User: The target is a DUF2630 family protein from Phyllobacteriaceae: MAYDDQITKRLAAIHSRLDQIAKEEAHPNLLGGEASRRVYDTQRDLLIAETEELLDRWERLRDAHQTPEAN

The starting nanobody is: EVQLVESGGGLVQPGGSLRLSCAASGFTFSDNVMSWVRQAPGKGLEWIGEIAPSGTTDYNPSLKSLVTISRDNSKNTLYLQMNSLRAEDTATYYCTALLVEINLELPNILYWGQGTTVTVSS

A model of the two together, with the target as the first chain:
Amino acid sequence: MAYDDQITKRLAAIHSRLDQIAKEEAHPNLLGGEASRRVYDTQRDLLIAETEELLDRWERLRDAHQTPEAN
Amino acid sequence: EVQLVESGGGLVQPGGSLRLSCAASGFTFSDNVMSWVRQAPGKGLEWIGEIAPSGTTDYNPSLKSLVTISRDNSKNTLYLQMNSLRAEDTATYYCTALLVEINLELPNILYWGQGTTVTVSS
């Protein structure tokens, strides 16, 4: 379904960005302060929150398309 | 264009003091975490410390008693005060800026200056 495709594409993009954030933090080890770490922690937290929101939306769309015919 | 230009390096005697400056342009200086990093000849990079937009500082524990980082947002300038200098503090000192990207689809960017050389020698 087109709705699942859009959510799936966004989840893949978030995963890719989270991987990029991990590379930015590791390369090189020049961001040794709390403020610098908090920048990345905040960005990671925002992406994780969006992931949770997308998964909730995906479940609601799936439930709305499933008729209550299951036994 | 983002530019970071360090100055104030030079020759200093052991036990001496020196203040380095970093003139910043091309970005909103007051919004960004600024840092100092150094590299001694033939050695790896060593993080010195950082200063947040709020003015809160954080330092490499091994250098904490020797250095003070400050910023003047009205002059777009970052400072590093170094005291009780030793021969092992001989290094090239770099100013860095972490530019945070609001659009999370884009990477953050760590900009570097050209560096200023400090030599501690009798």

How does it sit?

Reply: All structures and outcomes here are computed, not measured. Numbering runs sequentially along each chain.

The binder's framework residues Val37, Leu45, Trp47 and Trp112 surround Leu30 in a target loop. In CDR2, Glu50 and Asp58 hydrogen-bond to the target backbone across Glu34 to Ser36. CDR3 lies along the target's helices, reaching Arg10, Arg17, Val39 and Gln43.

User: What do aspartate in place of Ser54, aspartate in place of Glu105 and tyrosine in place of Ile109 do for the binder?

Reply: Predicted affinity increases greatly, making this the baseline. In CDR3, Tyr109 lies against target Arg17, where isoleucine had no lasting contact, while position 105 loses its salt bridge to target Arg10. Position 54 in CDR2 stays unengaged. The backbones of binder Leu99 and Val100 gain hydrogen bonds to target Gln43. No single mutation can take the credit.

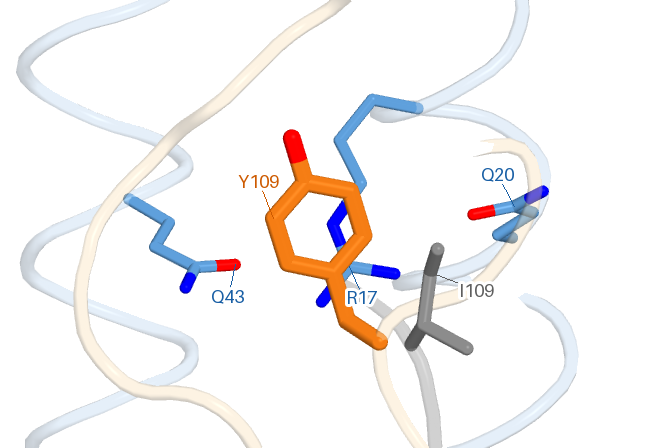
Tyrosine (orange) in place of Ile109 (gray, overlaid on the new pose), with target Arg17, Gln20 and Gln43 in blue. The close-ups each come from a single predicted structure, whose polar contacts are dashed; some don't hold up in repeat predictions, and the text doesn't count them.

User: What about aspartate in place of Leu98, valine in place of Leu99 and methionine in place of Pro107?

Reply: This CDR3 trial is predicted to be very harmful, and yields no reliable pose. Leu98 normally rests on target Ser36, Val39 and Tyr40, where burying a charge is probably costly. Leu99 and Pro107 contribute backbone bonds to target Gln43 and Gln20 in the baseline.

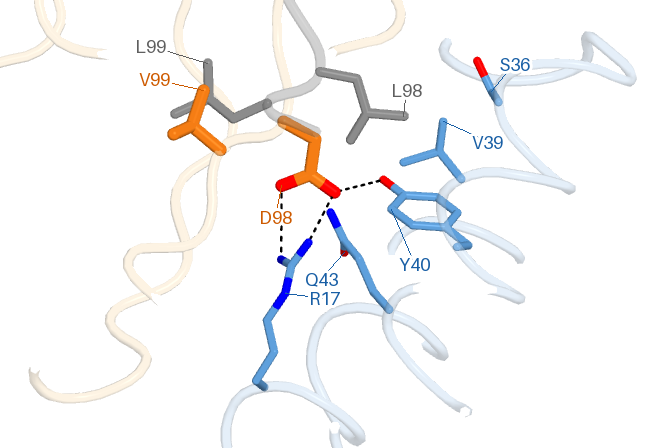
Aspartate and valine in place of Leu98 and Leu99, near target Val39, Tyr40 and Gln43.

User: And threonine in place of Val100, isoleucine in place of Leu104 and histidine in place of Leu110?

Reply: Predicted affinity decreases sharply. Position 100 loses its backbone bond to target Gln43, and 104 trades target Ile14 for Arg17. His110 hydrogen-bonds to target Tyr40 instead of leaning on Glu24, apparently without making up the losses.

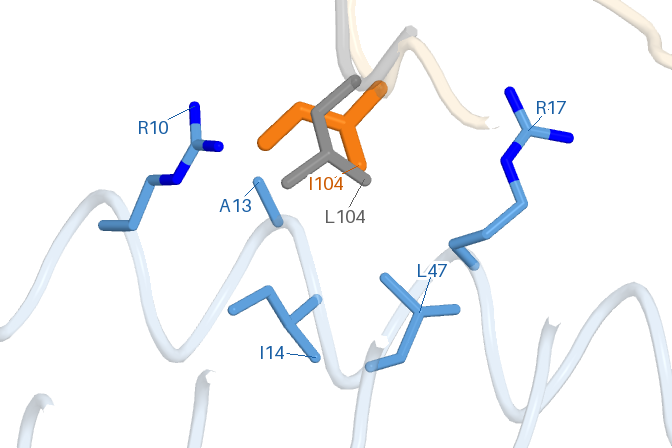
Isoleucine in place of Leu104, beside target Arg10, Ala13, Ile14 and Arg17.

User: How about threonine in place of Asp58, histidine in place of Tyr109 and tryptophan in place of Leu110?

Reply: These are predicted to be very harmful. The original residues touch target Gly33, Glu34, Arg17 and Glu24, but the variant cannot be placed reliably, so the cause stays open.

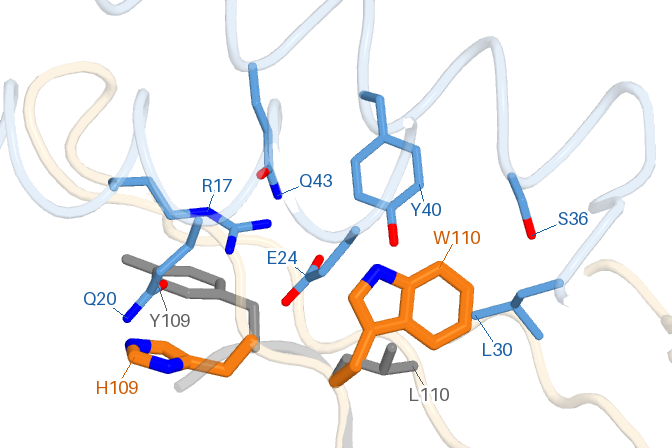
Histidine and tryptophan in place of Tyr109 and Leu110, overlaid on the baseline near target Arg17 and Glu24.

User: What of serine in place of Asp54, glutamate in place of Asn108 and isoleucine in place of Tyr109?

Reply: The set is predicted to be harmless, and the baseline stays. Glu108 turns a glancing contact with target Gln20 into a hydrogen bond, but sits near the like-charged Glu24. Ile109 covers target Arg17, Tyr40 and Gln43. Two earlier mutations are reversed here, so neither Asp54 nor Tyr109 seems essential.

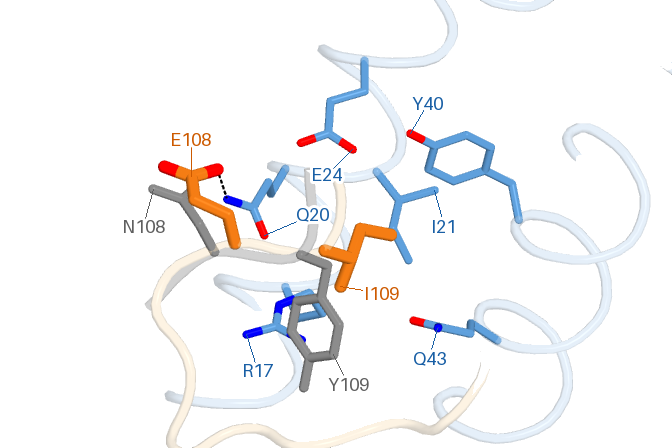
Glutamate and isoleucine in place of Asn108 and Tyr109, with target Arg17, Gln20 and Glu24.

User: And glycine in place of Val100, valine in place of Ile102 and glutamate in place of Tyr109?

Reply: Modelled affinity decreases greatly, and the pose shifts. Position 100 loses its bond to target Gln43, 102 leaves target Gln43, Leu46 and Leu47, and 109 leaves target Arg17. A more flexible, less hydrophobic CDR3 may seat poorly.

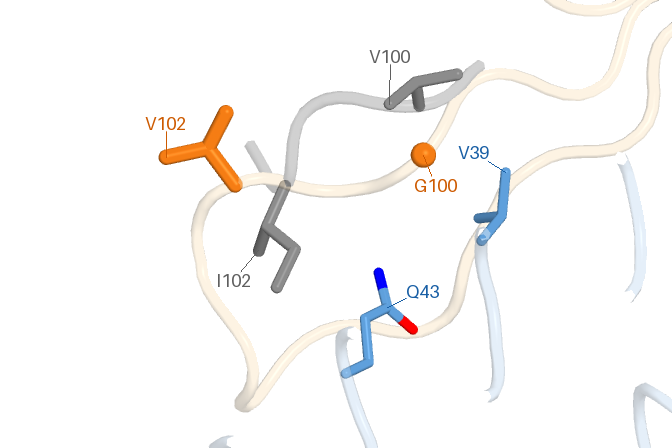
Glycine and valine in place of Val100 and Ile102, with the baseline overlaid on the new pose near target Val39 and Gln43.

User: What happens with glutamate in place of Val33, phenylalanine in place of Ser35 and serine in place of Leu98?

Reply: Expected affinity decreases steeply, with no dependable pose. In the baseline, these two CDR1 residues sit by target Ala35 and Ser36. Charge and bulk may fit badly there, and serine probably cannot replace leucine's packing on target Val39 and Tyr40.

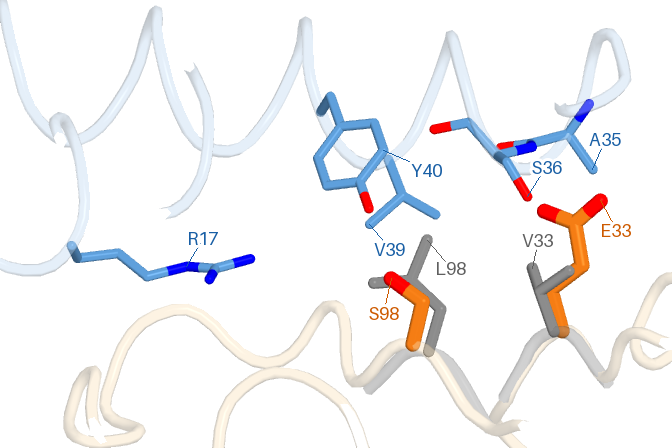
Glutamate and serine in place of Val33 and Leu98, overlaid on the baseline near target Ala35, Ser36 and Val39.

User: And alanine in place of Val100, aspartate in place of Asn108 and valine in place of Tyr109?

Reply: Predicted affinity is about unchanged, so the baseline stands. Ala100 keeps the bond to target Gln43, which uses only its backbone. Asp108, like asparagine, just brushes the target. Val109 only grazes target Arg17 and its surroundings, while the framework gains packing on target Leu30.

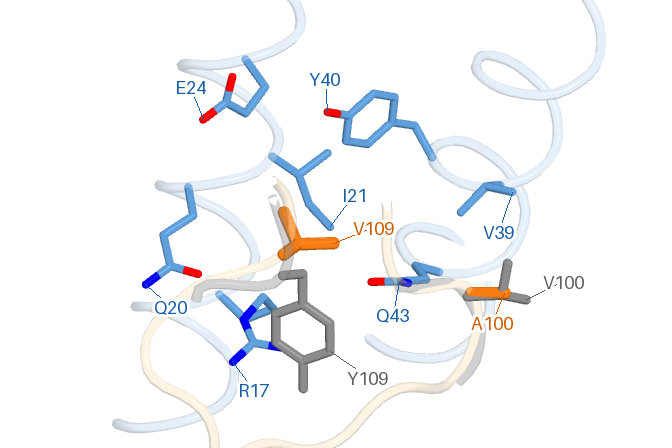
Alanine and valine in place of Val100 and Tyr109, near target Arg17, Val39 and Gln43.

User: What about alanine in place of Val100, leucine in place of Ile102 and aspartate in place of Asn103?

Reply: This trial is predicted to be helpful and becomes the baseline. Ala100 settles against target Val39 and keeps its backbone bond. Leu102 retains target Gln43, Leu46 and Leu47, position 103 still has no stable partner, and binder Leu104 gains target Leu47. A closer hydrophobic fit may explain the joint gain.

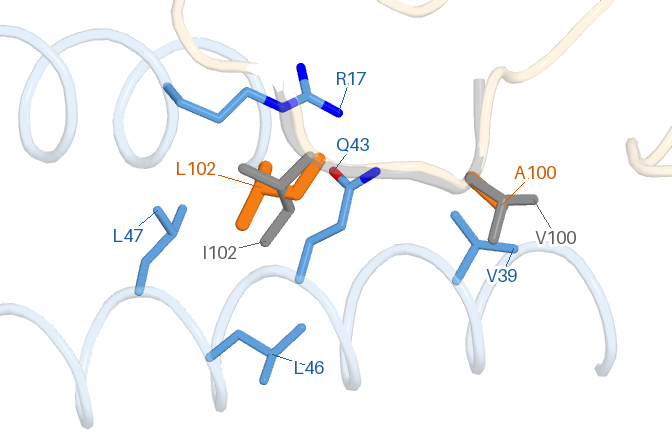
Alanine and leucine in place of Val100 and Ile102, with target Val39, Gln43, Leu46 and Leu47.

User: How do leucine in place of Phe29, leucine in place of Ala100 and aspartate in place of Asn108 fare?

Reply: Computed affinity decreases. Position 29 in CDR1 stays off the interface, Leu100 keeps alanine's contacts, and Asp108 gains a hydrogen bond to target Gln20. Binder Asp58 loses its packing against target Gly33, but the contacts offer no clear explanation.

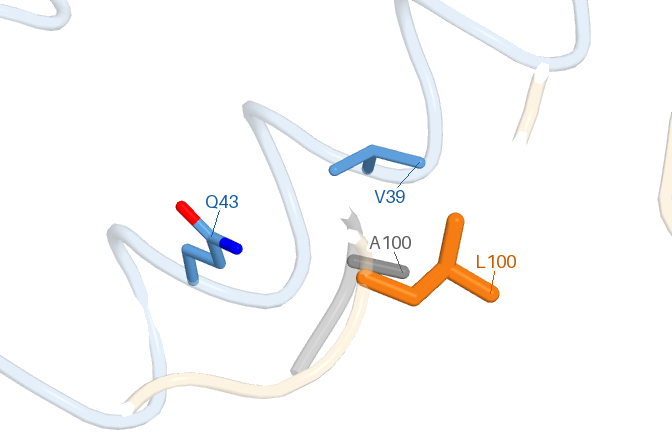
Leucine in place of Ala100, beside target Val39 and Gln43.

User: And serine in place of Ala100, isoleucine in place of Leu102 and isoleucine in place of Tyr109?

Reply: Together they are predicted to be harmful. Ile102 keeps leucine's partners and Ile109 broadens its packing, but Ser100 loses the bond to target Gln43. Binder Asp58 and Leu104 also lose their hold on target Glu34 and Leu47, which may contribute.

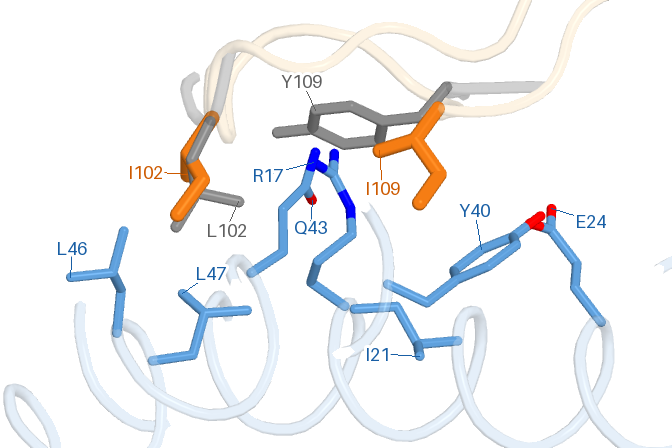
Isoleucines in place of Leu102 and Tyr109, near target Arg17, Tyr40, Leu46 and Leu47.

User: What of tyrosine in place of Ala52, glutamate in place of Tyr109 and lysine in place of Leu110?

Reply: A large decrease in affinity is predicted. Glu109 and Lys110 form salt bridges with target Arg17 and Glu24, previously just packing partners. Tyr52 presses on target Ala35, which alanine only skims, while binder Glu50 and Asp58 lose bonds to the target backbone. The bulky ring may displace CDR2.

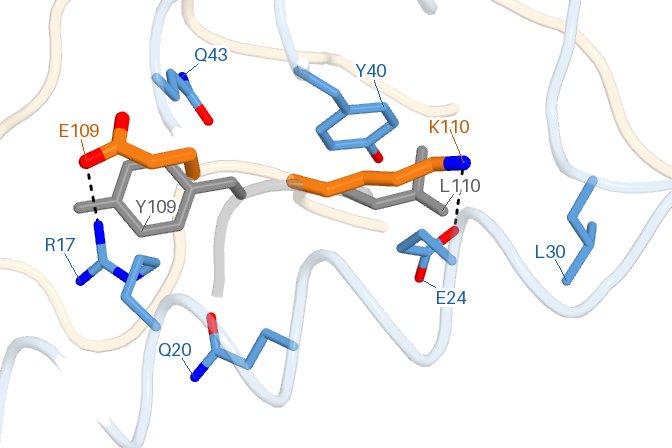
Glutamate and lysine in place of Tyr109 and Leu110, with target Arg17 and Glu24.

User: And serine in place of Thr56, leucine in place of Ala100 and asparagine in place of Tyr109?

Reply: Predicted affinity decreases. Position 56 in CDR2 remains unengaged, and Asn109 swaps packing on target Arg17 for a hydrogen bond. Leu100 keeps its contacts, yet both variants carrying it fall behind, so a smaller residue may suit better.

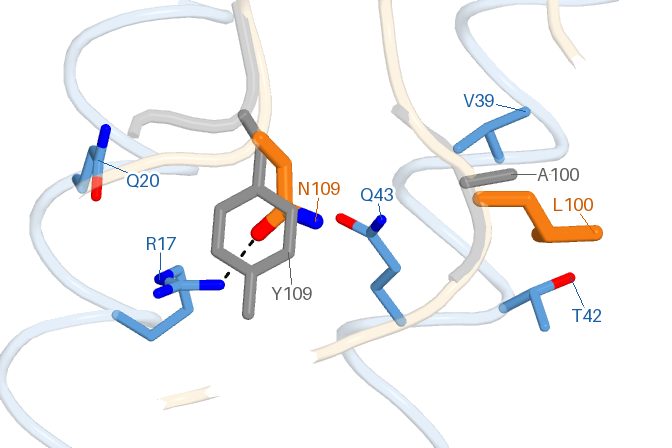
Leucine and asparagine in place of Ala100 and Tyr109, near target Arg17, Val39 and Gln43.

User: How about leucine in place of Val33, phenylalanine in place of Leu99 and phenylalanine in place of Tyr109?

Reply: These mutations are predicted to be very harmful. Leu33 adds target Ser36, Phe99 keeps its backbone bond, and Phe109 adds target Gln20, Ile21 and Tyr40. Binder Ala100 loses target Val39, though that hardly explains so large a drop.

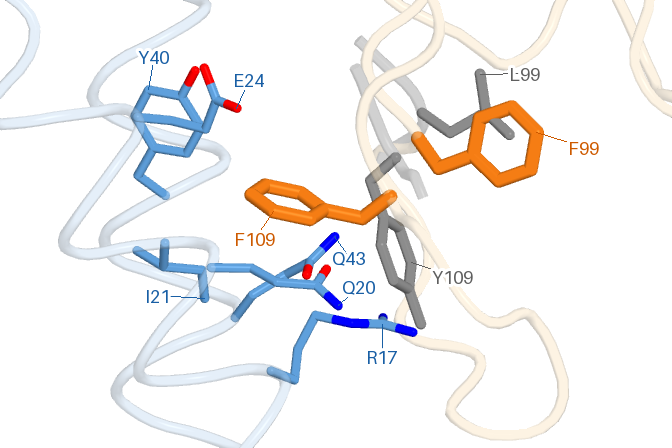
Phenylalanines in place of Leu99 and Tyr109, with target Arg17, Tyr40 and Gln43.

User: And proline in place of Leu102, glutamate in place of Asn108 and isoleucine in place of Tyr109?

Reply: Modelled affinity decreases sharply, leaving no trustworthy pose. Glu108 and Ile109 are tolerated together in an earlier trial, so suspicion falls on proline, which could bend CDR3 away from target Leu46 and Leu47.

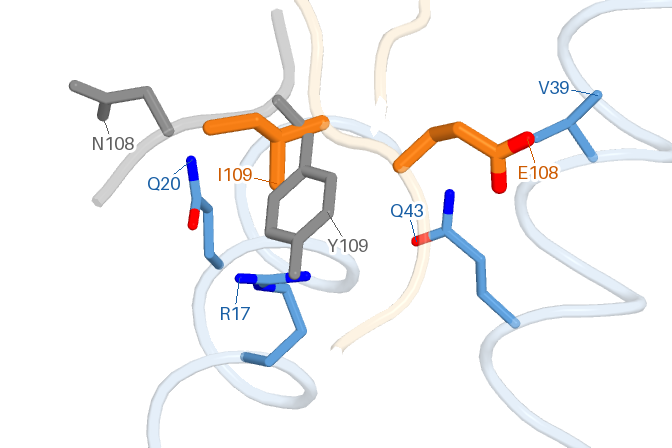
Glutamate and isoleucine in place of Asn108 and Tyr109, near target Arg17 and Gln20.

User: What about serine in place of Glu50, methionine in place of Ala52 and tryptophan in place of Ala100?

Reply: This trial is predicted to be very harmful, and its pose is uncertain. Serine is probably too short to reproduce Glu50's bonds to target Ala35 and Ser36, while the larger residues may crowd target Ala35 and Val39.

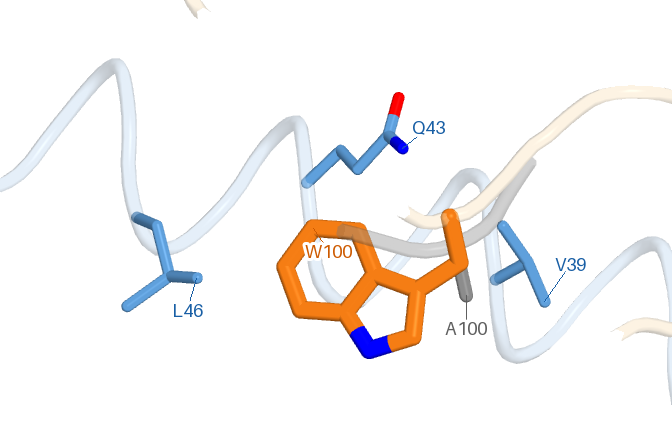
Tryptophan in place of Ala100, overlaid on the baseline near target Val39, Gln43 and Leu46.

User: Which design comes out best?

Reply: The baseline carrying Asp54, Ala100, Leu102, Asp103, Asp105 and Tyr109. Its predicted affinity is far above the starting design's, with moderate confidence in the interface.

Its sequence is: EVQLVESGGGLVQPGGSLRLSCAASGFTFSDNVMSWVRQAPGKGLEWIGEIAPDGTTDYNPSLKSLVTISRDNSKNTLYLQMNSLRAEDTATYYCTALLAELDLDLPNYLYWGQGTTVTVSS

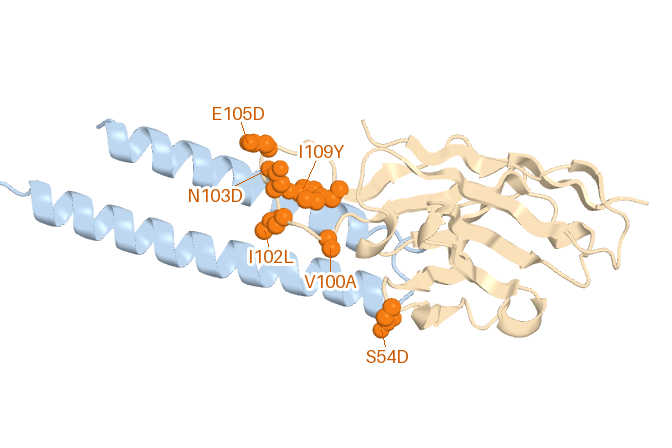
The whole complex, with the target pale blue, the binder pale orange and mutated side chains as orange spheres.

User: What does this target want from a binder?

Reply: The predictions favor a hydrophobic CDR3 face: Leu98 on target Val39 and Tyr40, Leu102 on target Leu46 and Leu47, and Leu104 spanning target Ile14 and Leu47. They favor a small nonpolar residue at binder position 100, with backbone bonds from 99 and 100 to target Gln43. Tyr109 covers target Arg17, though isoleucine or valine can serve in some combinations.

Elsewhere, they favor the acidic Glu50 and Asp58 bonding to the start of the target helix at Glu34 to Ser36, with binder Trp47 and Trp112 against the preceding loop.

They disfavor polar residues at binder position 98, proline at 102, and added bulk at 33, 52 or 100. These are inferences, since every trial combines mutations. Extra packing or salt bridges do not reliably raise predicted affinity when existing contacts are lost.